# Designing an antibody against a BrnT family toxin

The target is a bacterial toxin of the BrnT family. The site spans strands, helices and loops, mixing hydrophobic side chains with many acidic ones.

Target sequence: MKKMIFEWDDKKNTSNKRSHGVSFEEAQTVFFDENAIEFDDPDHSIQEERFILLGLSQSLKVLVVCHCYRIDESKIRIISARKATKKEQGVYLRRSL

The binder is an antibody Fv, with its heavy chain (HC) and light chain (LC) each numbered sequentially.

Starting sequences: VH: QVQLQESGPGLVKPSETLSLTCTVSGFSFKYSFWHWVRQAPGKGLEWLGVISSDGETDYNTPFTSRLTISVDTSKNQFSLKLSSVTAADTAVYYCARLRGFSLEHWGQGTLVTVSS VL: EIVLTQSPDFQSVTPKEKVTITCRASQSVGIFRHWYQQKPDQSPKLLIKHVRNLQSGIPSRFSGSGSGTDFTLTINSLEAEDAATYYCQQSFSLPYTFGQGTKLEIK

Folding the sequences together gives this model.
Amino acid sequence: MKKMIFEWDDKKNTSNKRSHGVSFEEAQTVFFDENAIEFDDPDHSIQEERFILLGLSQSLKVLVVCHCYRIDESKIRIISARKATKKEQGVYLRRSL
Amino acid sequence: QVQLQESGPGLVKPSETLSLTCTVSGFSFKYSFWHWVRQAPGKGLEWLGVISSDGETDYNTPFTSRLTISVDTSKNQFSLKLSSVTAADTAVYYCARLRGFSLEHWGQGTLVTVSS
Amino acid sequence: EIVLTQSPDFQSVTPKEKVTITCRASQSVGIFRHWYQQKPDQSPKLLIKHVRNLQSGIPSRFSGSGSGTDFTLTINSLEAEDAATYYCQQSFSLPYTFGQGTKLEIK
């Protein structure tokens, strides 16, 4: 039995922390928010399908997490993450109520 | 529009090999994960295994010695072989496509009966 | 493997009533929990993925929610066409597993 494994590019994690103030370590915790909302991202799917997850991190921040699934079905690749805008936070809060 | 269609013999004798093929249309066969699920009459759903378009497989534990899943990308097909069947293997067999870690597209299913 | 236990196994329901089906996982599975509807002699149909995300074309009377290892499917105003068997499923880890199913019938 394989457990879900999160992966990412370490250089991308570093730049994401610098530019967005969000680490991928924090972003992965959004995948345990039962109220998270997933959206397709078909315009960026060339070699892999990409998705966006909008949800609450363990640090109680609403994040937007861009990710894809790897060939090994037990892996989620985090591509980028940022804090949700106020409009996006509204979408999240309305769905979670 | 993605379509999956199961095909193969509907009757298999005990101890023989059950063989099914799923033909996929309306979507790129590359970059996908292809699953087999079965349902015995009047019973629930049982996951059998998965194959990636690159040929990597994983099988449910009770089936690891009897189950082979294979893929033929030139024909947009993936297949199931289950050896040494018994009456307990009588079921409707479904192929399905994984998308975003959920089984989003399903074939219509085909009943396979194991009977002498 | 991760065991999913649904409740109830069977329910006979009056139209327009609210129905709740619960699925309990034997461990935490994050958002990797889904609901399928299966009508007689039909393939399963994905209703809700990732706990609460309603699939396109599914009526808004269907909703999902989760709390810890429990997650629920709710039908807020049952319609006659909702008579079916409902399955929860986890895709957190292989092997994927389904709940045993909940059969809904109309009174």
């Amino acid at each position: 039995m394989k457990k879900m494994i999160f992966e990412w590019d370490d250089k991308k994690n570093t730049s994401n922390k610098r530019s967005h103030g969000v680490s991928f370590e924090e972003a992965q915790t959004v995948f345990f928010d039962e109220n998270a909302i997933e959206f397709d991202d078909p315009d960026h799917s060339i070699q892999e399908e990409r998705f966006i997850l909008l949800g609450l991190s363990q640090s109680l921040k609403v994040l937007v997490v861009c990710h894809c699934y790897r060939i090994d079905e037990s892996k989620i690749r985090i591509i980028s993450a940022r804090k949700a805008t106020k409009k996006e936070q509204g979408v999240y809060l309305r769905r979670s109520l | 529009q993605v379509q999956l269609q199961e095909s193969g013999p509907g009757l298999v004798k005990p101890s023989e090999t059950l063989s099914l093929t799923c033909t996929v249309s309306g979507f790129s066969f590359k970059y996908s994960f292809w699953h087999w699920v079965r349902q015995a009459p009047g019973k629930g759903l049982e996951w059998l295994g998965v194959i990636s378009s690159d040929g990597e497989t994983d099988y449910n534990t009770p089936f690891t010695s009897r189950l082979t899943i294979s893929v033929d990308t030139s024909k947009n097909q993936f297949s199931l072989k289950l050896s040494s069947v018994t009456a307990a293997d009588t079921a409707v067999y479904y192929c399905a496509r994984l998308r975003g870690f959920s089984l989003e597209h399903w074939g219509q299913g085909t009943l396979v009966t194991v009977s002498s | 493997e991760i065991v999913l236990t649904q409740s109830p196994d069977f329910q006979s329901v009056t139209p327009k009533e609210k129905v709740t089906i619960t699925c309990r996982a034997s461990q935490s599975v994050g958002i990797f929990r889904h609901w399928y509807q299966q009508k007689p002699d039909q393939s399963p149909k994905l209703l809700i993925k990732h706990v609460r995300n309603l699939q396109s074309g599914i009526p808004s009377r269907f909703s999902g929610s989760g709390s810890g290892t429990d997650f629920t499917l709710t039908i807020n105003s049952l319609e006659a066409e909702d008579a079916a068997t409902y399955y929860c499923q986890q895709s957190f880890s292989l092997p994927y597993t389904f709940g045993q199913g909940t059969k809904l019938e109309i009174k």

All structures and binding effects here are a prediction model's estimates, not measurements. Each round mutates the parent, the best design so far, and is compared with it.

## Outer loops and aromatic contacts

Round 1. Is HC Phe33Lys with LC Arg52Asp an upgrade?

Result: No, a large predicted downgrade. In the parent, HC Phe33 rests against target Arg70 and Ile71, while LC Arg52 hydrogen-bonds to the backbone of target Asn35 and Arg95. The variant cannot be placed reliably, so its contacts are unknown.

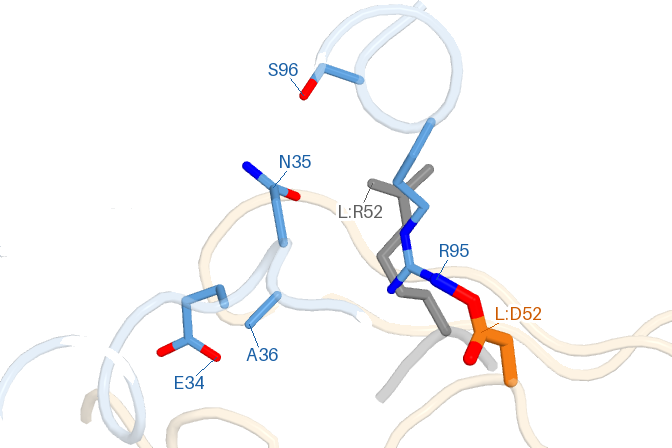
LC Arg52Asp near target Asn35 and Arg95, with the old side chain gray, the new one orange and target residues blue. Each close-up shows one of several predicted models, with close polar atoms joined by dashes; the description keeps to bonds found in a majority of the models.

Round 2. Does HC Tyr31Ser with LC Arg33Asn help or hurt?

Result: It hurts predicted binding badly. HC Tyr31 hydrogen-bonds to target Gln47, and LC Arg33 forms a salt bridge with target Glu34. No dependable pose emerges for the variant, but neutral asparagine cannot preserve that charge pair.

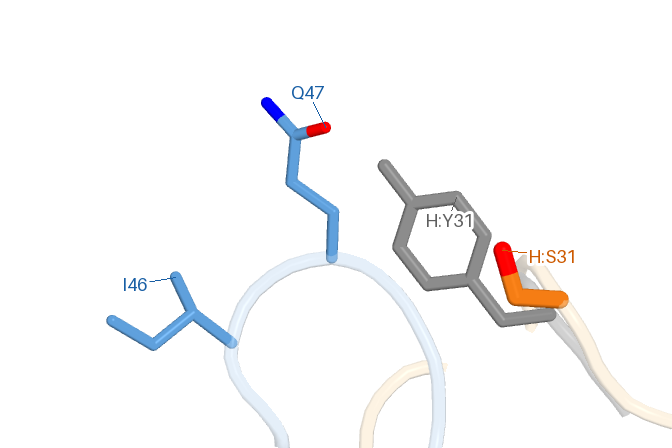
HC Tyr31Ser beside target Ile46 and Gln47.

Round 3. What is the verdict on LC Phe32Tyr with LC Phe92Val?

Result: Strongly detrimental in the model. LC Phe32 contacts target Phe31 and Ile76, and LC Phe92 contacts target Met4 and Phe32. Adding a hydroxyl or removing a ring may spoil this hydrophobic fit, though the variant's position is too uncertain to tell.

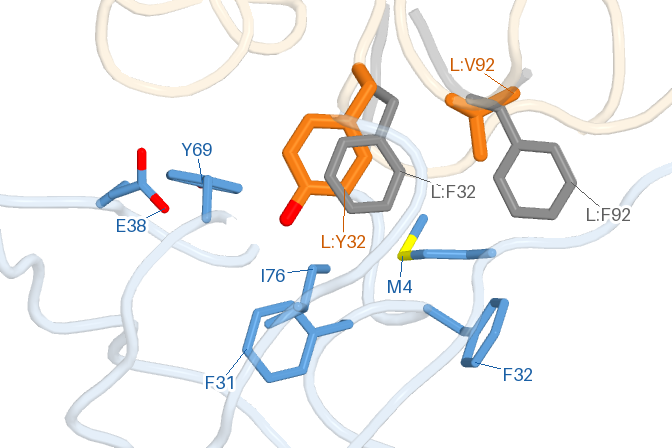
LC Phe32Tyr and Phe92Val among target Met4, Phe31, Phe32 and Ile76.

## CDR-H3 and the light-chain loops

Round 4. Does HC Leu98Val with HC Phe101Gly hurt or help binding to the target?

Result: It is predicted to help, and both mutations carry forward. HC Leu98 has no consistent contact, whereas valine meets target Glu73. Glycine gives up HC Phe101's packing against target Tyr69 and only grazes Glu73. Elsewhere, HC Glu56 reaches target Ile71, so less bulk may let the loops settle better.

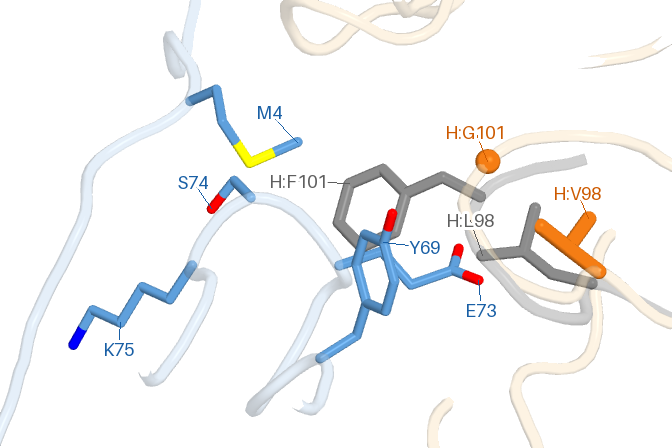
HC Leu98Val and Phe101Gly near target Tyr69 and Glu73.

Round 5. Is binding preserved with HC Gly100Phe and LC Phe32Leu?

Result: No, predicted binding falls sharply. HC Gly100 just brushes target Tyr69, while LC Phe32 nestles against target Met4, Phe31 and Ile76. The added ring may crowd the interface, or leucine may underfill it; no trustworthy pose settles the question.

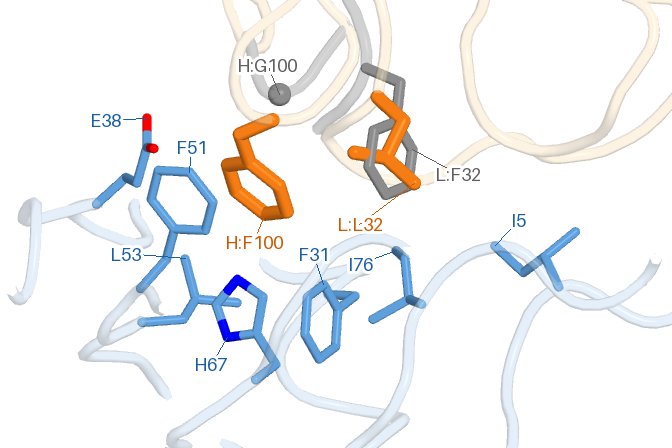
HC Gly100Phe and LC Phe32Leu near target Phe31, Phe51 and Ile76.

Round 6. Is LC Arg52Lys with LC Ser93Ala an upgrade?

Result: Yes, a large predicted upgrade, giving a new parent. Lysine keeps arginine's hydrogen bond to target Asn35 and trades those with Arg95 for one to the Ser96 backbone. Alanine retains serine's contact with target Lys3 and adds Met1. LC Ile2 and Leu94 also gain packing against target Met1 and Lys2, respectively. A closer fit at the target's N-terminus may contribute, but neither mutation is tested alone.

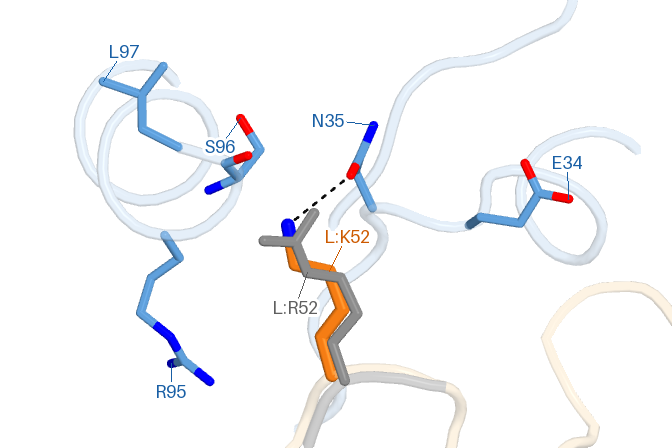
LC Arg52Lys beside target Asn35, Arg95 and Ser96.

Round 7. Does HC Arg99Tyr with LC Gln27Trp help or hurt?

Result: It hurts, by prediction. Tyrosine keeps arginine's packing against target Glu49 and Phe51 but loses the salt bridges to Asp40 and Glu49. Tryptophan exchanges glutamine's hydrogen bond to target Lys3 for packing against Met1 and Lys3. LC Lys49 also loses its salt bridge to target Glu38. The added packing seems unable to repay the lost polar contacts.

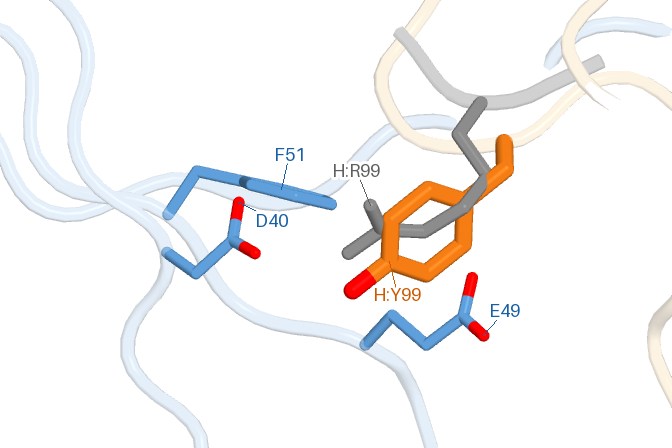
HC Arg99Tyr with target Asp40, Glu49 and Phe51.

Round 8. What is the verdict on HC Arg99Tyr with LC Gly30Lys?

Result: Highly detrimental, as computed. Tyrosine again forfeits the salt bridges. LC Gly30 skims target Phe31 and Phe32, whereas lysine leans against Met4, and the pose shifts. HC Phe33 loses contact with target Tyr69, Asp72 and Glu73. The repeated setback suggests HC Arg99's charge matters, while the partner mutation may explain the steeper drop.

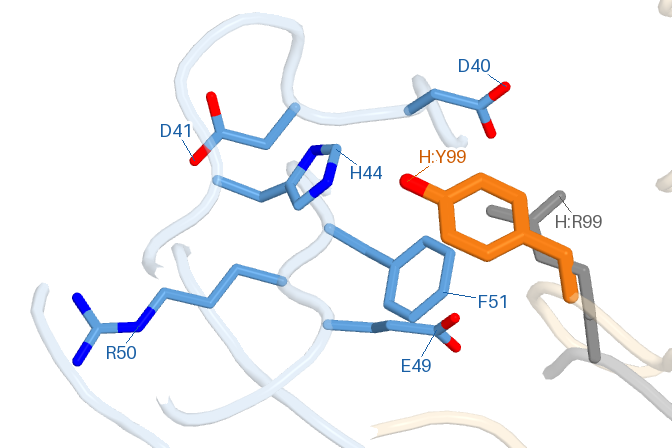
HC Arg99Tyr near target Asp40, His44, Glu49 and Phe51.

## Around target Tyr69 to Glu73

Round 9. Does HC Phe33Glu with LC Phe92Tyr hurt or help binding?

Result: It is expected to hurt. HC Phe33 lies along target Tyr69 through Glu73. Glutamate loses Tyr69 and Arg70 and, despite a hydrogen bond to the Glu73 backbone, puts negative charge beside that acidic residue. LC Tyr92 keeps phenylalanine's contacts, making the HC mutation the likelier cause.

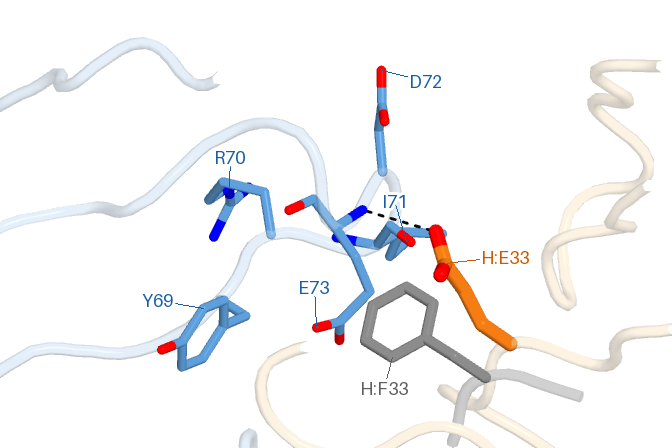
HC Phe33Glu along target Tyr69 through Glu73.

Round 10. Is binding preserved with HC Glu56Asn and HC Gly100Ser?

Result: Preserved and improved in the prediction, so both mutations are kept. HC Glu56 has no stable contact in this parent, while asparagine meets target Ile71. Serine turns glycine's glancing contacts with target Phe51 and Tyr69 into packing and hydrogen-bonds to Glu38. Both the small added donor and the removal of negative charge plausibly suit this acidic surface.

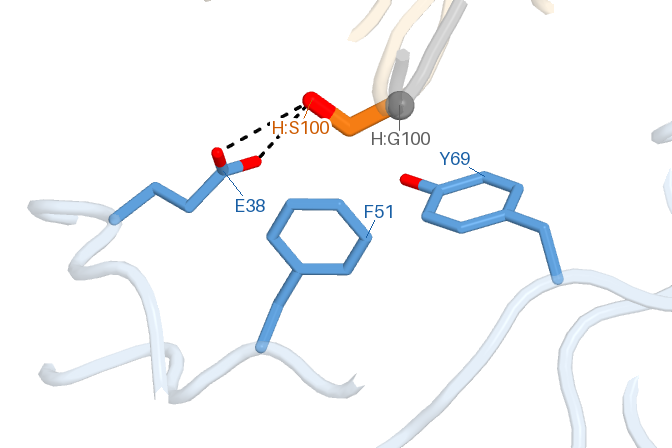
HC Gly100Ser among target Glu38, Phe51 and Tyr69.

Round 11. Is HC Ser52Asp with HC Ser102Glu an upgrade?

Result: No, a predicted downgrade. HC Ser52 grazes target Ile71, and aspartate grazes Ile71 and Asp72. HC position 102 makes no lasting contact either way, but HC Asn56 loses target Ile71. These small changes explain little; longer-range repulsion from the acidic target may contribute.

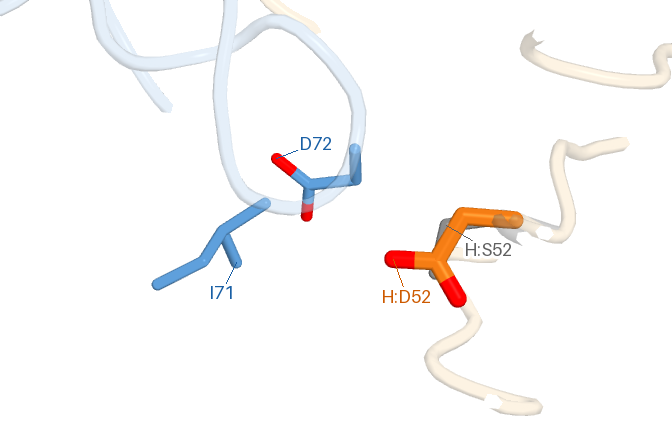
HC Ser52Asp near target Ile71 and Asp72.

## The rim and the target's N-terminus

Round 12. Does HC Tyr31Ser with LC Asn53Gln help or hurt?

Result: Neither, in the model, so the parent stays. Serine keeps tyrosine's contact with target Glu48 but loses Gln47. Glutamine moves asparagine's hydrogen bond from the backbone of target Ala36 to that of Glu38. Unless these effects cancel, HC Tyr31 looks replaceable, which casts suspicion on LC Arg33Asn in round 2.

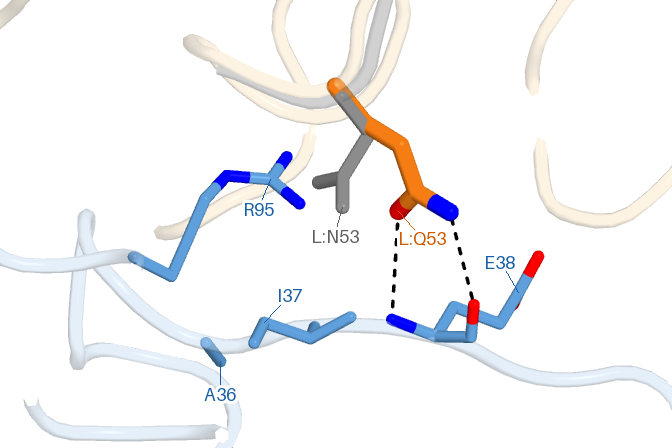
LC Asn53Gln beside target Ala36 and Glu38.

Round 13. What is the verdict on HC Gly101Asp with LC Leu94His?

Result: Severely detrimental to predicted binding. HC Gly101 lightly touches target Glu73, where aspartate could be repelled. LC Leu94 lies against target Lys2 and Asp72, and its backbone hydrogen-bonds to that of Lys2. Without a reliable pose for the variant, either mutation could be responsible.

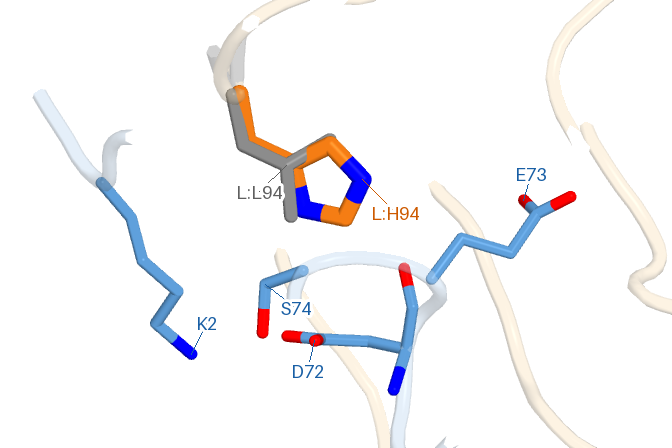
LC Leu94His, overlaid on the parent's pose, near target Lys2 and Asp72.

Round 14. Does HC Val98Gly with LC Leu94Ser hurt or help binding?

Result: Neither; computed binding is about the same, and the parent stays. Glycine gives up most of valine's contact with target Glu73, but the backbone of HC residues 99 to 101 gains hydrogen bonds to it, perhaps compensating. Serine loses leucine's packing yet keeps the backbone bond to target Lys2.

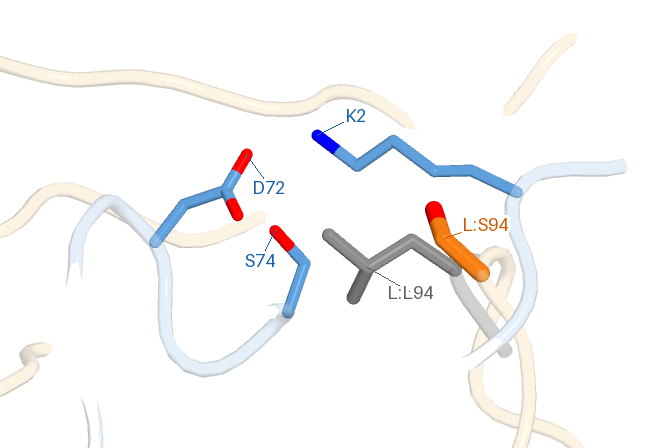
LC Leu94Ser near target Lys2, Asp72 and Ser74.

Round 15. Is binding preserved with HC Asp58Asn and LC Ala93Ser?

Result: No, modelled binding is greatly reduced. Asparagine loses aspartate's salt bridge to target Lys2 and its contact with Asp72. Serine keeps target Met1 but loses Lys3, and LC Ile2 and Leu94 lose their packing too. Loosening the N-terminal contacts apparently outweighs any relief from removing negative charge beside target Asp72.

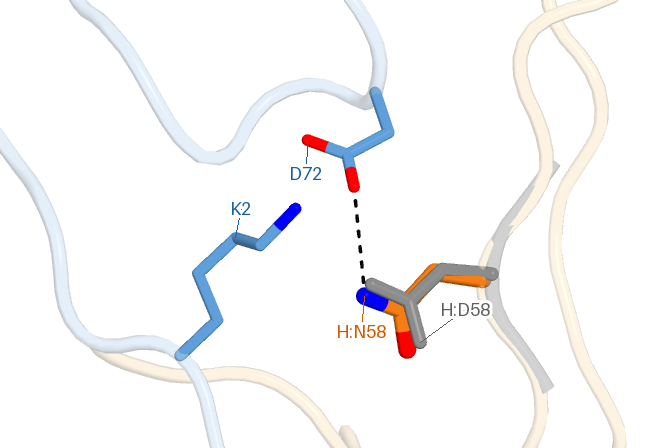
HC Asp58Asn with target Lys2 and Asp72.

## The whole interface

The best design comes from round 10 and is predicted to bind far better than the start. It carries HC Glu56Asn, Leu98Val, Gly100Ser and Phe101Gly, plus LC Arg52Lys and Ser93Ala.

Final sequences: VH: QVQLQESGPGLVKPSETLSLTCTVSGFSFKYSFWHWVRQAPGKGLEWLGVISSDGNTDYNTPFTSRLTISVDTSKNQFSLKLSSVTAADTAVYYCARVRSGSLEHWGQGTLVTVSS VL: EIVLTQSPDFQSVTPKEKVTITCRASQSVGIFRHWYQQKPDQSPKLLIKHVKNLQSGIPSRFSGSGSGTDFTLTINSLEAEDAATYYCQQSFALPYTFGQGTKLEIK

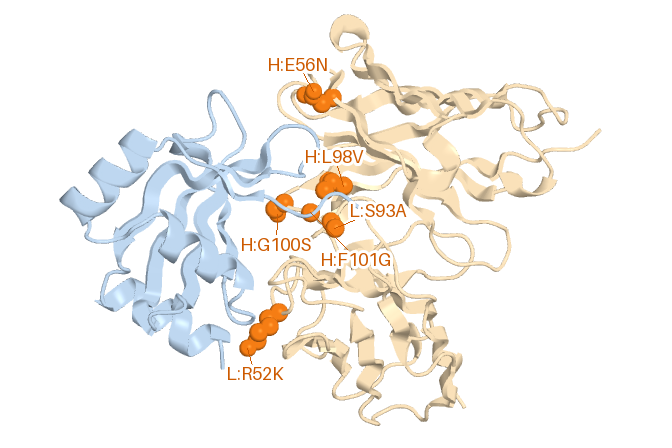
The final complex, with the target pale blue, the binder pale orange and side chains that differ from the start as orange spheres.

Because the mutations come in pairs, preferences at single positions are inferences. The predictions favor positive charges facing the target's acids: HC Arg97 at Glu49, HC Arg99 at Asp40 and Glu49, LC Arg33 at Glu34, and LC Lys49 at Glu38. They favor aromatic rings at HC 33, along target Tyr69 to Glu73, and at LC 32 and 92, on the hydrophobic patch around target Met4, Phe31 and Phe32.

They also favor compact residues at HC 98 and 101, a small hydrogen-bond donor at HC 100, neutral asparagine at HC 56 and lysine at LC 52. The target's N-terminus appears best served by LC Ala93, backbone hydrogen bonds from LC 92 and 94, and HC Asp58, an acid with a positive partner in target Lys2.

The predictions argue against breaking salt bridges, shrinking those aromatic side chains, adding bulk at HC 100 or LC 30, and bringing unpaired negative charge toward this acidic site.